Engineer: The surface this antibody Fv covers is a largely helical patch on the putative Se/S carrier protein-like domain-containing protein from Cryptobacterium curtum.

The target sequence is: MSSAGSALHKEHLIVPFDSTTDALALQACAQRYGLVGRLIPIPRTLSAGCGMAWKEPVAHRSLLEATLAAENLEHSAIVQMRLR

The starting Fv is: VH: QVQLQQSDAELVKPGASVKISCKASGYTSIPYMMHWVKQKPEQGLEWIGYIITDDGDTKYNEKFKGKATLTADKSSSTAYMQLNSLTSEDSAVYFCKMIPLDYWGQGTTLTVSS VL: DIVMTQSQKFMSTSLGNRVSVTCKASQNIITSVAWFQQKPGQSPKTLIYSATKRHSGVPDRFTGSGSGTDFTLTINNVQSEDLAEYFCQQDYQPPETFGGGTKLEIK

Structure prediction before any mutation:
């Protein structure tokens, strides 16, 4: 992606959730673990249906994985995507 | 088992600076955060902020911006908190706490006395 | 800032009893509550995180409950070593804040 394109889209980690309960649990503990992302509707490129995902900067991969394990949250495979 | 060892108690004069250390030992195979907490007998517990030891990112309680500076040295598994322009209001016990493992250091007593 | 209120500053009980320490948040914090035990002259020890999850090595007679704004730490079968001060903390949003503490005395 060009320098101009990079300014509009940045690499993020996307954690899809099947369960609203697990998605909200991640939101509730994000501050505790130093996560800076937020819940978003699941990107249409990953699913045609409804659902929630967590969006986190790619630099936080290890922190995000540690959080999901420590809180024992169920989720679908983490996907790296360029998002605004 | 993870153990957090903090530096010894400090007796200092007003206006000085101090740097408190918190060394992690044991298995720390995952990234972690070091939180710092101030405890005064009459005022309870106050959250100062945290540092993410992997990349050095910090977040501060606004009350402590300019007072506290958090740093970390990955190679020695040691986090530091520097307190500047000390006054008697800074006299307290300061704790480090590691997340996600949720272990506390033993505390470092700071006494600021003229 | 989110205010965490522990309305009881002191509680007294007898060995073997059940006691509940309460904590109220000034806004909905979902389950972002931790509970700590602090004995005189010692550092805090984490008992409960995420409102209900027991920290490693904590006896199962300590339980956490609640969500939203009202949270409870329950100690079943109180033992002599439970003489301590108990604090709640929210870690939902910065600045993280603590309750004022509840001192448990055992007769």
């Amino acid at each position: 992606m060009s320098s101009a394109g990079s300014a509009l889209h940045k690499e993020h980690l996307i954690v899809p959730f099947d369960s609203t309960t697990d998605a909200l649990a991640l939101q509730a503990c994000a501050q505790r673990y130093g996560l800076v992302g937020r819940l978003i509707p699941i990107p249409r490129t990953l699913s045609a249906g409804c659902g929630m995902a967590w969006k986190e900067p790619v630099a936080h991969r290890s922190l995000l994985e540690a959080t999901l394990a420590a809180e024992n949250l169920e989720h679908s495979a983490i996907v790296q995507m360029r998002l605004r | 088992q993870v153990q957090l060892q903090q530096s010894d108690a400090e007796l200092v004069k007003p206006g000085a600076s101090v740097k408190i250390s918190c060394k992690a030992s044991g298995y720390t195979s995952i990234p972690y955060m070091m939180h710092w907490v101030k405890q005064k007998p009459e005022q309870g517990l106050e959250w100062i902020g945290y540092i993410i030891t992997d990349d050095g990112d910090t977040k501060y309680n606004e009350k402590f911006k300019g007072k506290a500076t958090l740093t970390a040295d990955k190679s020695s598994s040691t986090a530091y908190m520097q307190l500047n322009s000390l006054t008697s209001e800074d006299s307290a016990v300061y704790f480090c706490k590691m997340i996600p493992l949720d272990y506390w250091g033993q505390g470092t007593t700071l006494t600021v006395s003229s | 800032d989110i205010v965490m209120t522990q309305s009881q500053k002191f509680m007294s009980t007898s060995l073997g009893n059940r006691v509940s320490v309460t904590c109220k948040a000034s806004q909905n914090i979902i389950t972002s509550v931790a509970w700590f035990q602090q004995k005189p002259g010692q550092s805090p020890k984490t008992l409960i995180y995420s409102a209900t999850k027991r920290h490693s090595g904590v006896p199962d007679r300590f339980t956490g409950s609640g969500s939203g704004t009202d949270f409870t730490l329950t100690i079943n079968n109180v033992q002599s070593e439970d003489l301590a001060e108990y604090f709640c903390q929210q870690d939902y949003q910065p600045p993280e804040t603590f309750g004022g503490g509840t001192k448990l005395e055992i007769k």

What holds them together?

Analyst: The structures and binding effects here are all computed estimates that would need experimental confirmation. Numbering is sequential along each chain; H: and L: mark the binder's heavy and light chains, and target residues have no prefix.

One target helix presents Ala28, Gln31, Arg32 and Tyr33. Arg32 forms salt bridges with L:Asp91 and H:Asp102, while L:Glu96 hydrogen-bonds to Gln31. On another helix, Glu71 meets L:Ser50 and L:Lys53. Each round is compared with the baseline, the best design so far.

Engineer: Is the variant with H: isoleucine 99 to glycine and L: serine 50 to proline predicted to be the better binder?

Analyst: No, predicted worse. H:Ile99, in CDR-H3, lies against Arg32 and Tyr33, and L:Ser50, in CDR-L2, hydrogen-bonds to Glu71. Glycine removes the packing side chain and proline the hydroxyl. Either could matter, but the variant has no reliable pose to inspect.

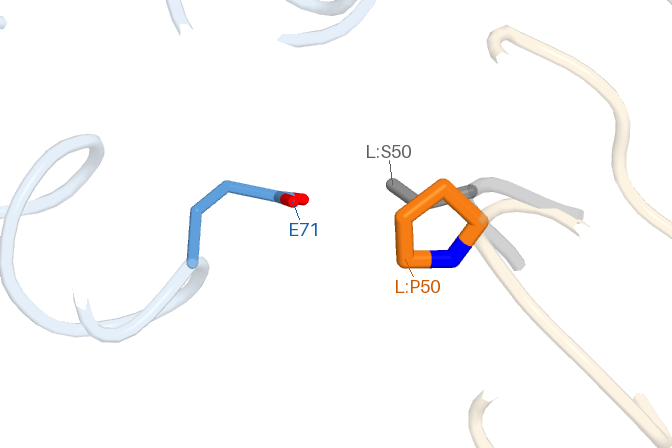
L: serine 50 to proline near Glu71, overlaid on the earlier pose, with the old side chain gray, the new one orange and target residues blue. Throughout, dashed lines are the polar contacts of just the one model drawn; the description keeps to bonds found in a majority of the models.

Engineer: Tell me plainly whether L: isoleucine 30 to valine with L: threonine 31 to asparagine helps or harms binding.

Analyst: It harms predicted binding. In CDR-L1, L:Ile30 rests on Ala28 and L:Thr31 only grazes it. The shorter valine may give up nonpolar contact, though the new pose is uncertain and the mutations cannot be separated.

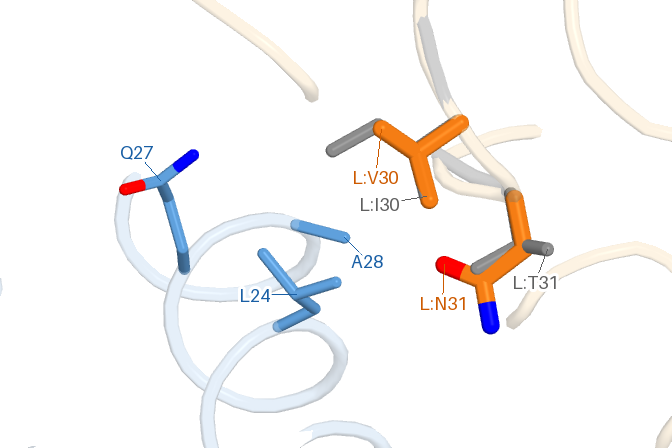
L: isoleucine 30 to valine and L: threonine 31 to asparagine, overlaid on the earlier pose beside Leu24, Gln27 and Ala28.

Engineer: Would it bind better or worse after H: isoleucine 99 to threonine and L: serine 32 to methionine?

Analyst: Worse, the predictions suggest. Threonine offers Arg32 and Tyr33 less nonpolar surface. In CDR-L1, methionine replaces the hydroxyl that bonds to Ala28's backbone with a long side chain. No dependable pose shows which change matters.

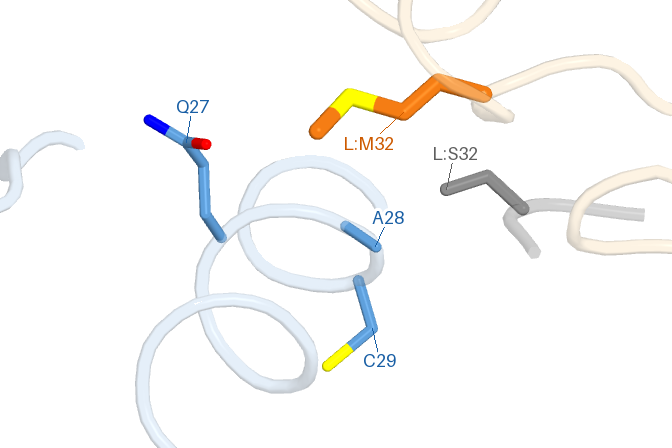
L: serine 32 to methionine beside Gln27, Ala28 and Cys29.

Engineer: With L: isoleucine 29 to valine, does the binder become less sticky toward the target?

Analyst: No, it is expected to be about equally sticky, so the baseline stays. This CDR-L1 residue has no consistent target contact, which may explain why trimming it matters little. The variant's placement is uncertain, however.

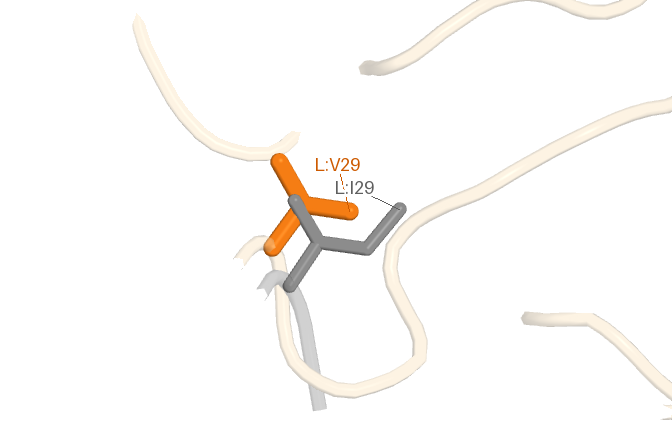
L: isoleucine 29 to valine, with no target residue close enough to draw.

Engineer: Could L: serine 32 to tyrosine weaken the interaction?

Analyst: Yes, it is predicted to weaken it. Serine sits close enough to bond to Ala28's backbone, so an aromatic ring may not fit. That is an inference, since the complex doesn't settle into a trustworthy arrangement.

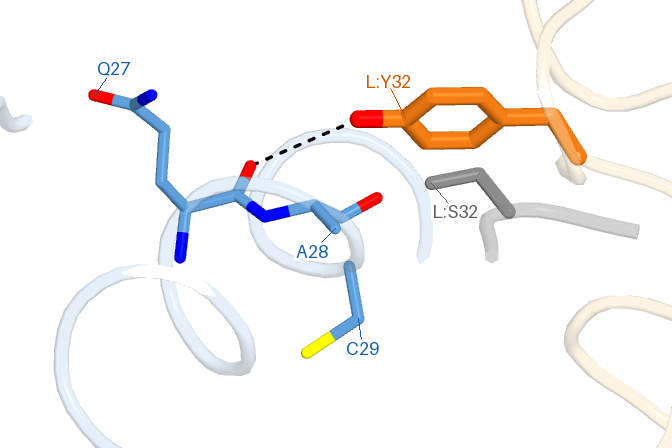
L: serine 32 to tyrosine beside Gln27, Ala28 and Cys29.

Engineer: Does H: lysine 59 to serine with L: tyrosine 92 to methionine weaken or strengthen binding?

Analyst: It weakens computed binding. H:Lys59, in CDR-H2, has no lasting target contact, and L:Tyr92, in CDR-L3, only brushes Gln27, Ala28 and Gln31. Those light contacts don't explain the loss, and the new pose is unresolved.

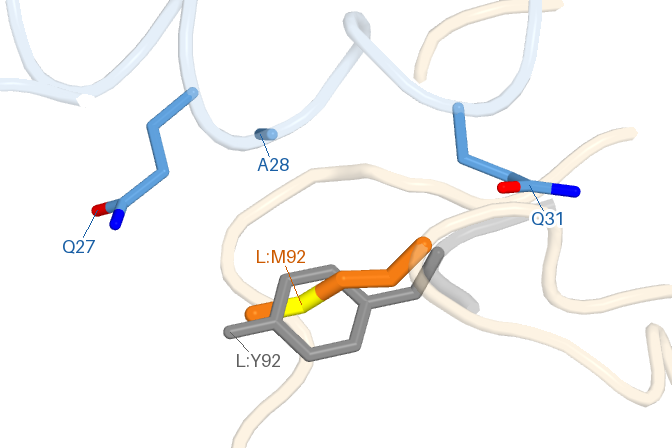
L: tyrosine 92 to methionine near Gln27, Ala28 and Gln31.

Engineer: Is the H: aspartate 55 to asparagine variant predicted to be the better binder?

Analyst: Yes, predicted better, and it becomes the baseline. This CDR-H2 position skims His60, on a target loop, both before and after. The mutation removes a negative charge while keeping the shape, but the contacts don't reveal why that helps.

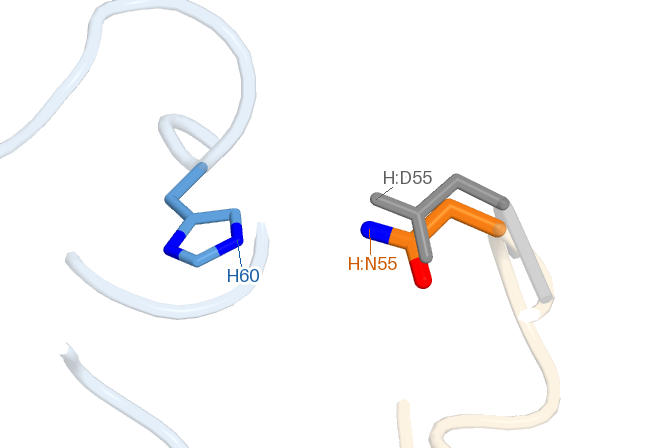
H: aspartate 55 to asparagine near His60.

Engineer: Does L: serine 32 to glycine help or harm?

Analyst: It helps predicted binding greatly, and is carried forward. The hydrogen bond to Ala28's backbone goes, leaving only a faint contact. Relative to the preceding baseline, H:Ile99 gains packing on Tyr33, L:Ser50 gains a hydrogen bond to Glu71, and L:Lys53 gains one to that residue's backbone. L:Lys53 loses its salt bridge to Glu71, and H:Pro100 its backbone bond to Arg32.

Removing the side chain may let the helix seat more comfortably. That would fit the results with methionine and tyrosine, and suggests room matters more here than serine's hydrogen bond.

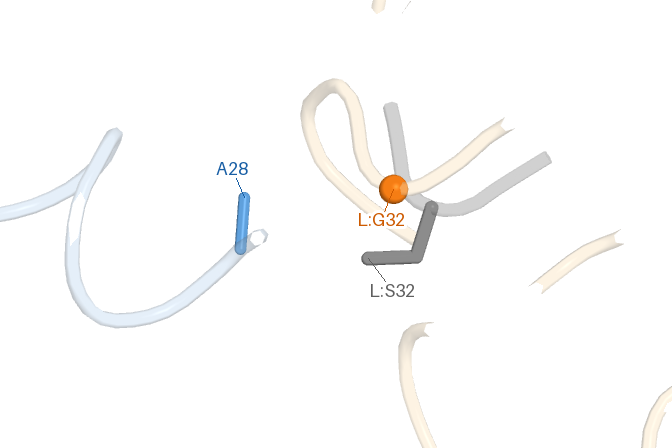
L: serine 32 to glycine beside Ala28.

Engineer: Would it bind better or worse after L: tyrosine 92 to phenylalanine?

Analyst: Neither; predicted binding is similar, and tyrosine stays. In this baseline the ring lies against Ala28, and phenylalanine does likewise, so the hydroxyl appears dispensable.

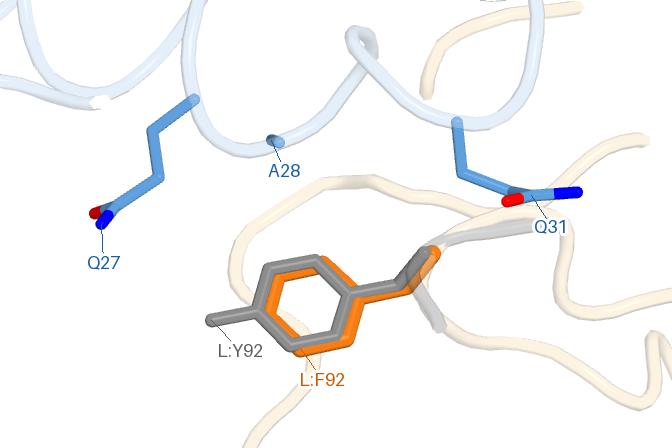
L: tyrosine 92 to phenylalanine near Gln27, Ala28 and Gln31.

Engineer: With H: proline 100 to lysine, does the binder become less sticky?

Analyst: Yes, less sticky in the predictions. This CDR-H3 proline sits against Tyr33, whereas lysine finds no stable partner. Proline's compact ring probably suits the aromatic surface better than a flexible, charged chain, and may also hold the loop's shape.

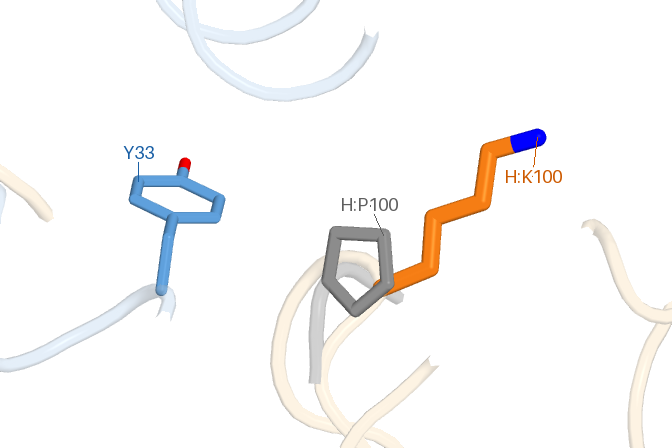
H: proline 100 to lysine beside Tyr33.

Engineer: Could L: serine 50 to tyrosine weaken the interaction?

Analyst: Yes, the predicted weakening is large. Serine bonds to Glu71 from close range. Tyrosine carries its hydroxyl much farther out, on a ring that may crowd the site, although no convincing pose emerges to confirm this.

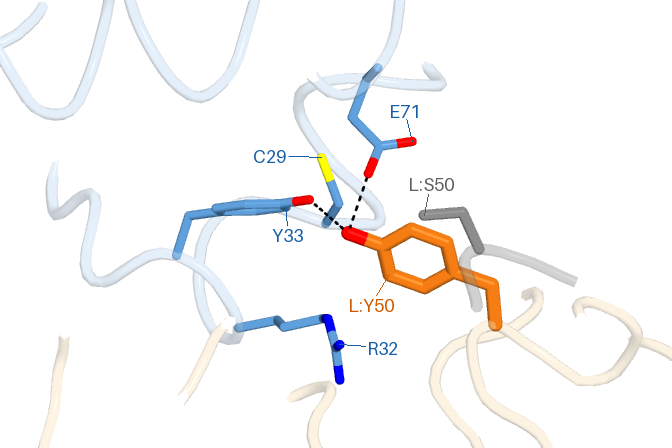
L: serine 50 to tyrosine among Cys29, Arg32, Tyr33 and Glu71.

Engineer: Does L: glycine 32 to lysine weaken or strengthen binding?

Analyst: It sharply weakens modelled binding. Glycine just reaches Ala28, so lysine would presumably push a long, charged chain into the helix. The variant cannot be placed with confidence.

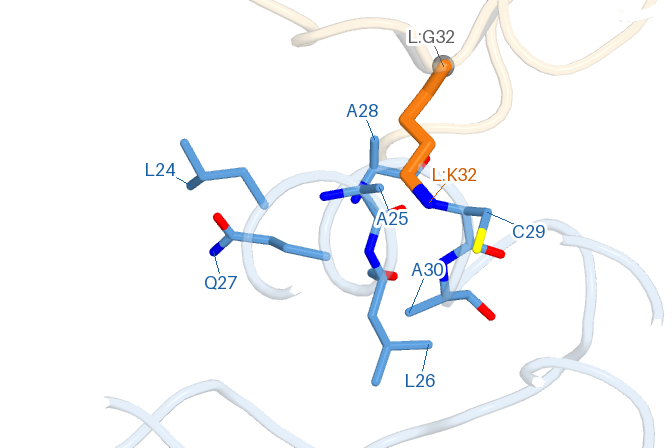
L: glycine 32 to lysine, overlaid on the earlier pose beside target residues Leu24 through Ala30.

Engineer: Is the L: glycine 32 to tryptophan variant predicted to be the better binder?

Analyst: No, predicted far worse, again without a reliable pose. Large side chains fare badly opposite Ala28 whether charged or aromatic, which points to size as the likely problem.

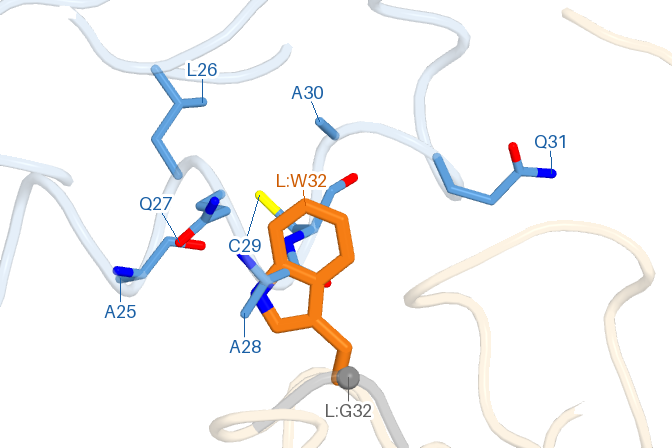
L: glycine 32 to tryptophan, overlaid on the earlier pose beside target residues Ala25 through Gln31.

Engineer: Tell me plainly whether H: methionine 33 to threonine with H: aspartate 57 to glutamate helps or harms.

Analyst: The pair helps predicted binding and joins the baseline. In CDR-H1, methionine lies across Arg32, Tyr33 and Gly34; threonine keeps the Tyr33 packing and adds a hydrogen bond to its backbone. In CDR-H2, aspartate hardly reaches His60, while the longer glutamate hydrogen-bonds to it.

Nearby, H:His35 now packs against Arg32 and bonds to its backbone, and H:Ile52 meets Gly34. In exchange, Arg32 loses its salt bridge with H:Asp102 and its contact with L:Tyr49, and L:Lys53 stops packing on Glu71. The new hydrogen bonds plausibly outweigh those losses, but neither mutation can be credited alone.

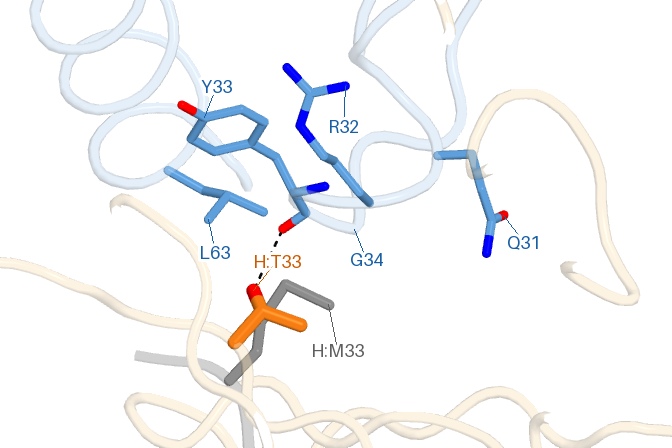
H: methionine 33 to threonine near Gln31, Arg32, Tyr33, Gly34 and Leu63.

Engineer: Would it bind better or worse after H: isoleucine 30 to lysine?

Analyst: Neither; it is expected to be similar, so isoleucine stays. Neither side chain keeps a contact with the target from this CDR-H1 position. H:Pro100 picks up packing on Ala70, with no evident benefit.

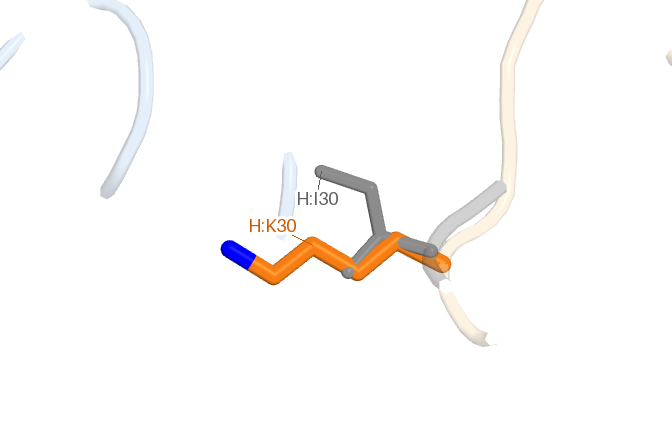
H: isoleucine 30 to lysine, with no target residue close enough to draw.

Engineer: Which design comes out best overall?

Analyst: The one combining H: aspartate 55 to asparagine, L: serine 32 to glycine, H: methionine 33 to threonine and H: aspartate 57 to glutamate. It is predicted to bind far better than the start, with a confidently modelled interface.

Its sequence is: VH: QVQLQQSDAELVKPGASVKISCKASGYTSIPYTMHWVKQKPEQGLEWIGYIITDNGETKYNEKFKGKATLTADKSSSTAYMQLNSLTSEDSAVYFCKMIPLDYWGQGTTLTVSS VL: DIVMTQSQKFMSTSLGNRVSVTCKASQNIITGVAWFQQKPGQSPKTLIYSATKRHSGVPDRFTGSGSGTDFTLTINNVQSEDLAEYFCQQDYQPPETFGGGTKLEIK

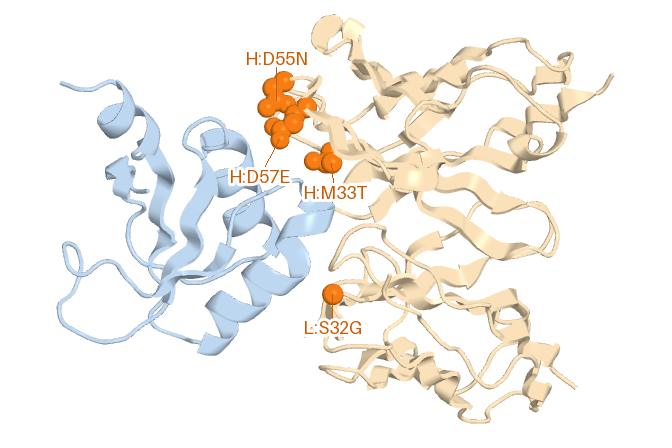
The whole final complex, with the target pale blue, the binder pale orange and side chains that differ from the start as orange spheres.

Engineer: So what does this target want from a binder?

Analyst: The predictions favor a close fit around the helix bearing Ala28, Gln31, Arg32 and Tyr33. Polar partners anchor it: acidic L:Asp91 for Arg32, L:Glu96 for Gln31, and H:His35 and H:Thr33 for the backbone of Arg32 and Tyr33. Small L:Ser50 bonds to both Arg32 and Glu71, and basic L:Lys53 pairs with Glu71. Near His60, the favored combination is neutral H:Asn55 with the longer acid H:Glu57.

Packing comes from nonpolar H:Ile99 and H:Pro100 against Tyr33, L:Ile30 and an aromatic ring at L:92 against Ala28, H:Tyr50 and H:Ile52 against Gly34, and H:Pro31 against Ser62 and Leu63.

The predictions argue against lysine at H:100 and tyrosine at L:50. Shrinking H:Ile99 or L:Ile30 also looks risky, though those changes appear only in pairs. Above all, they favor glycine at L:32, with no bulk facing Ala28.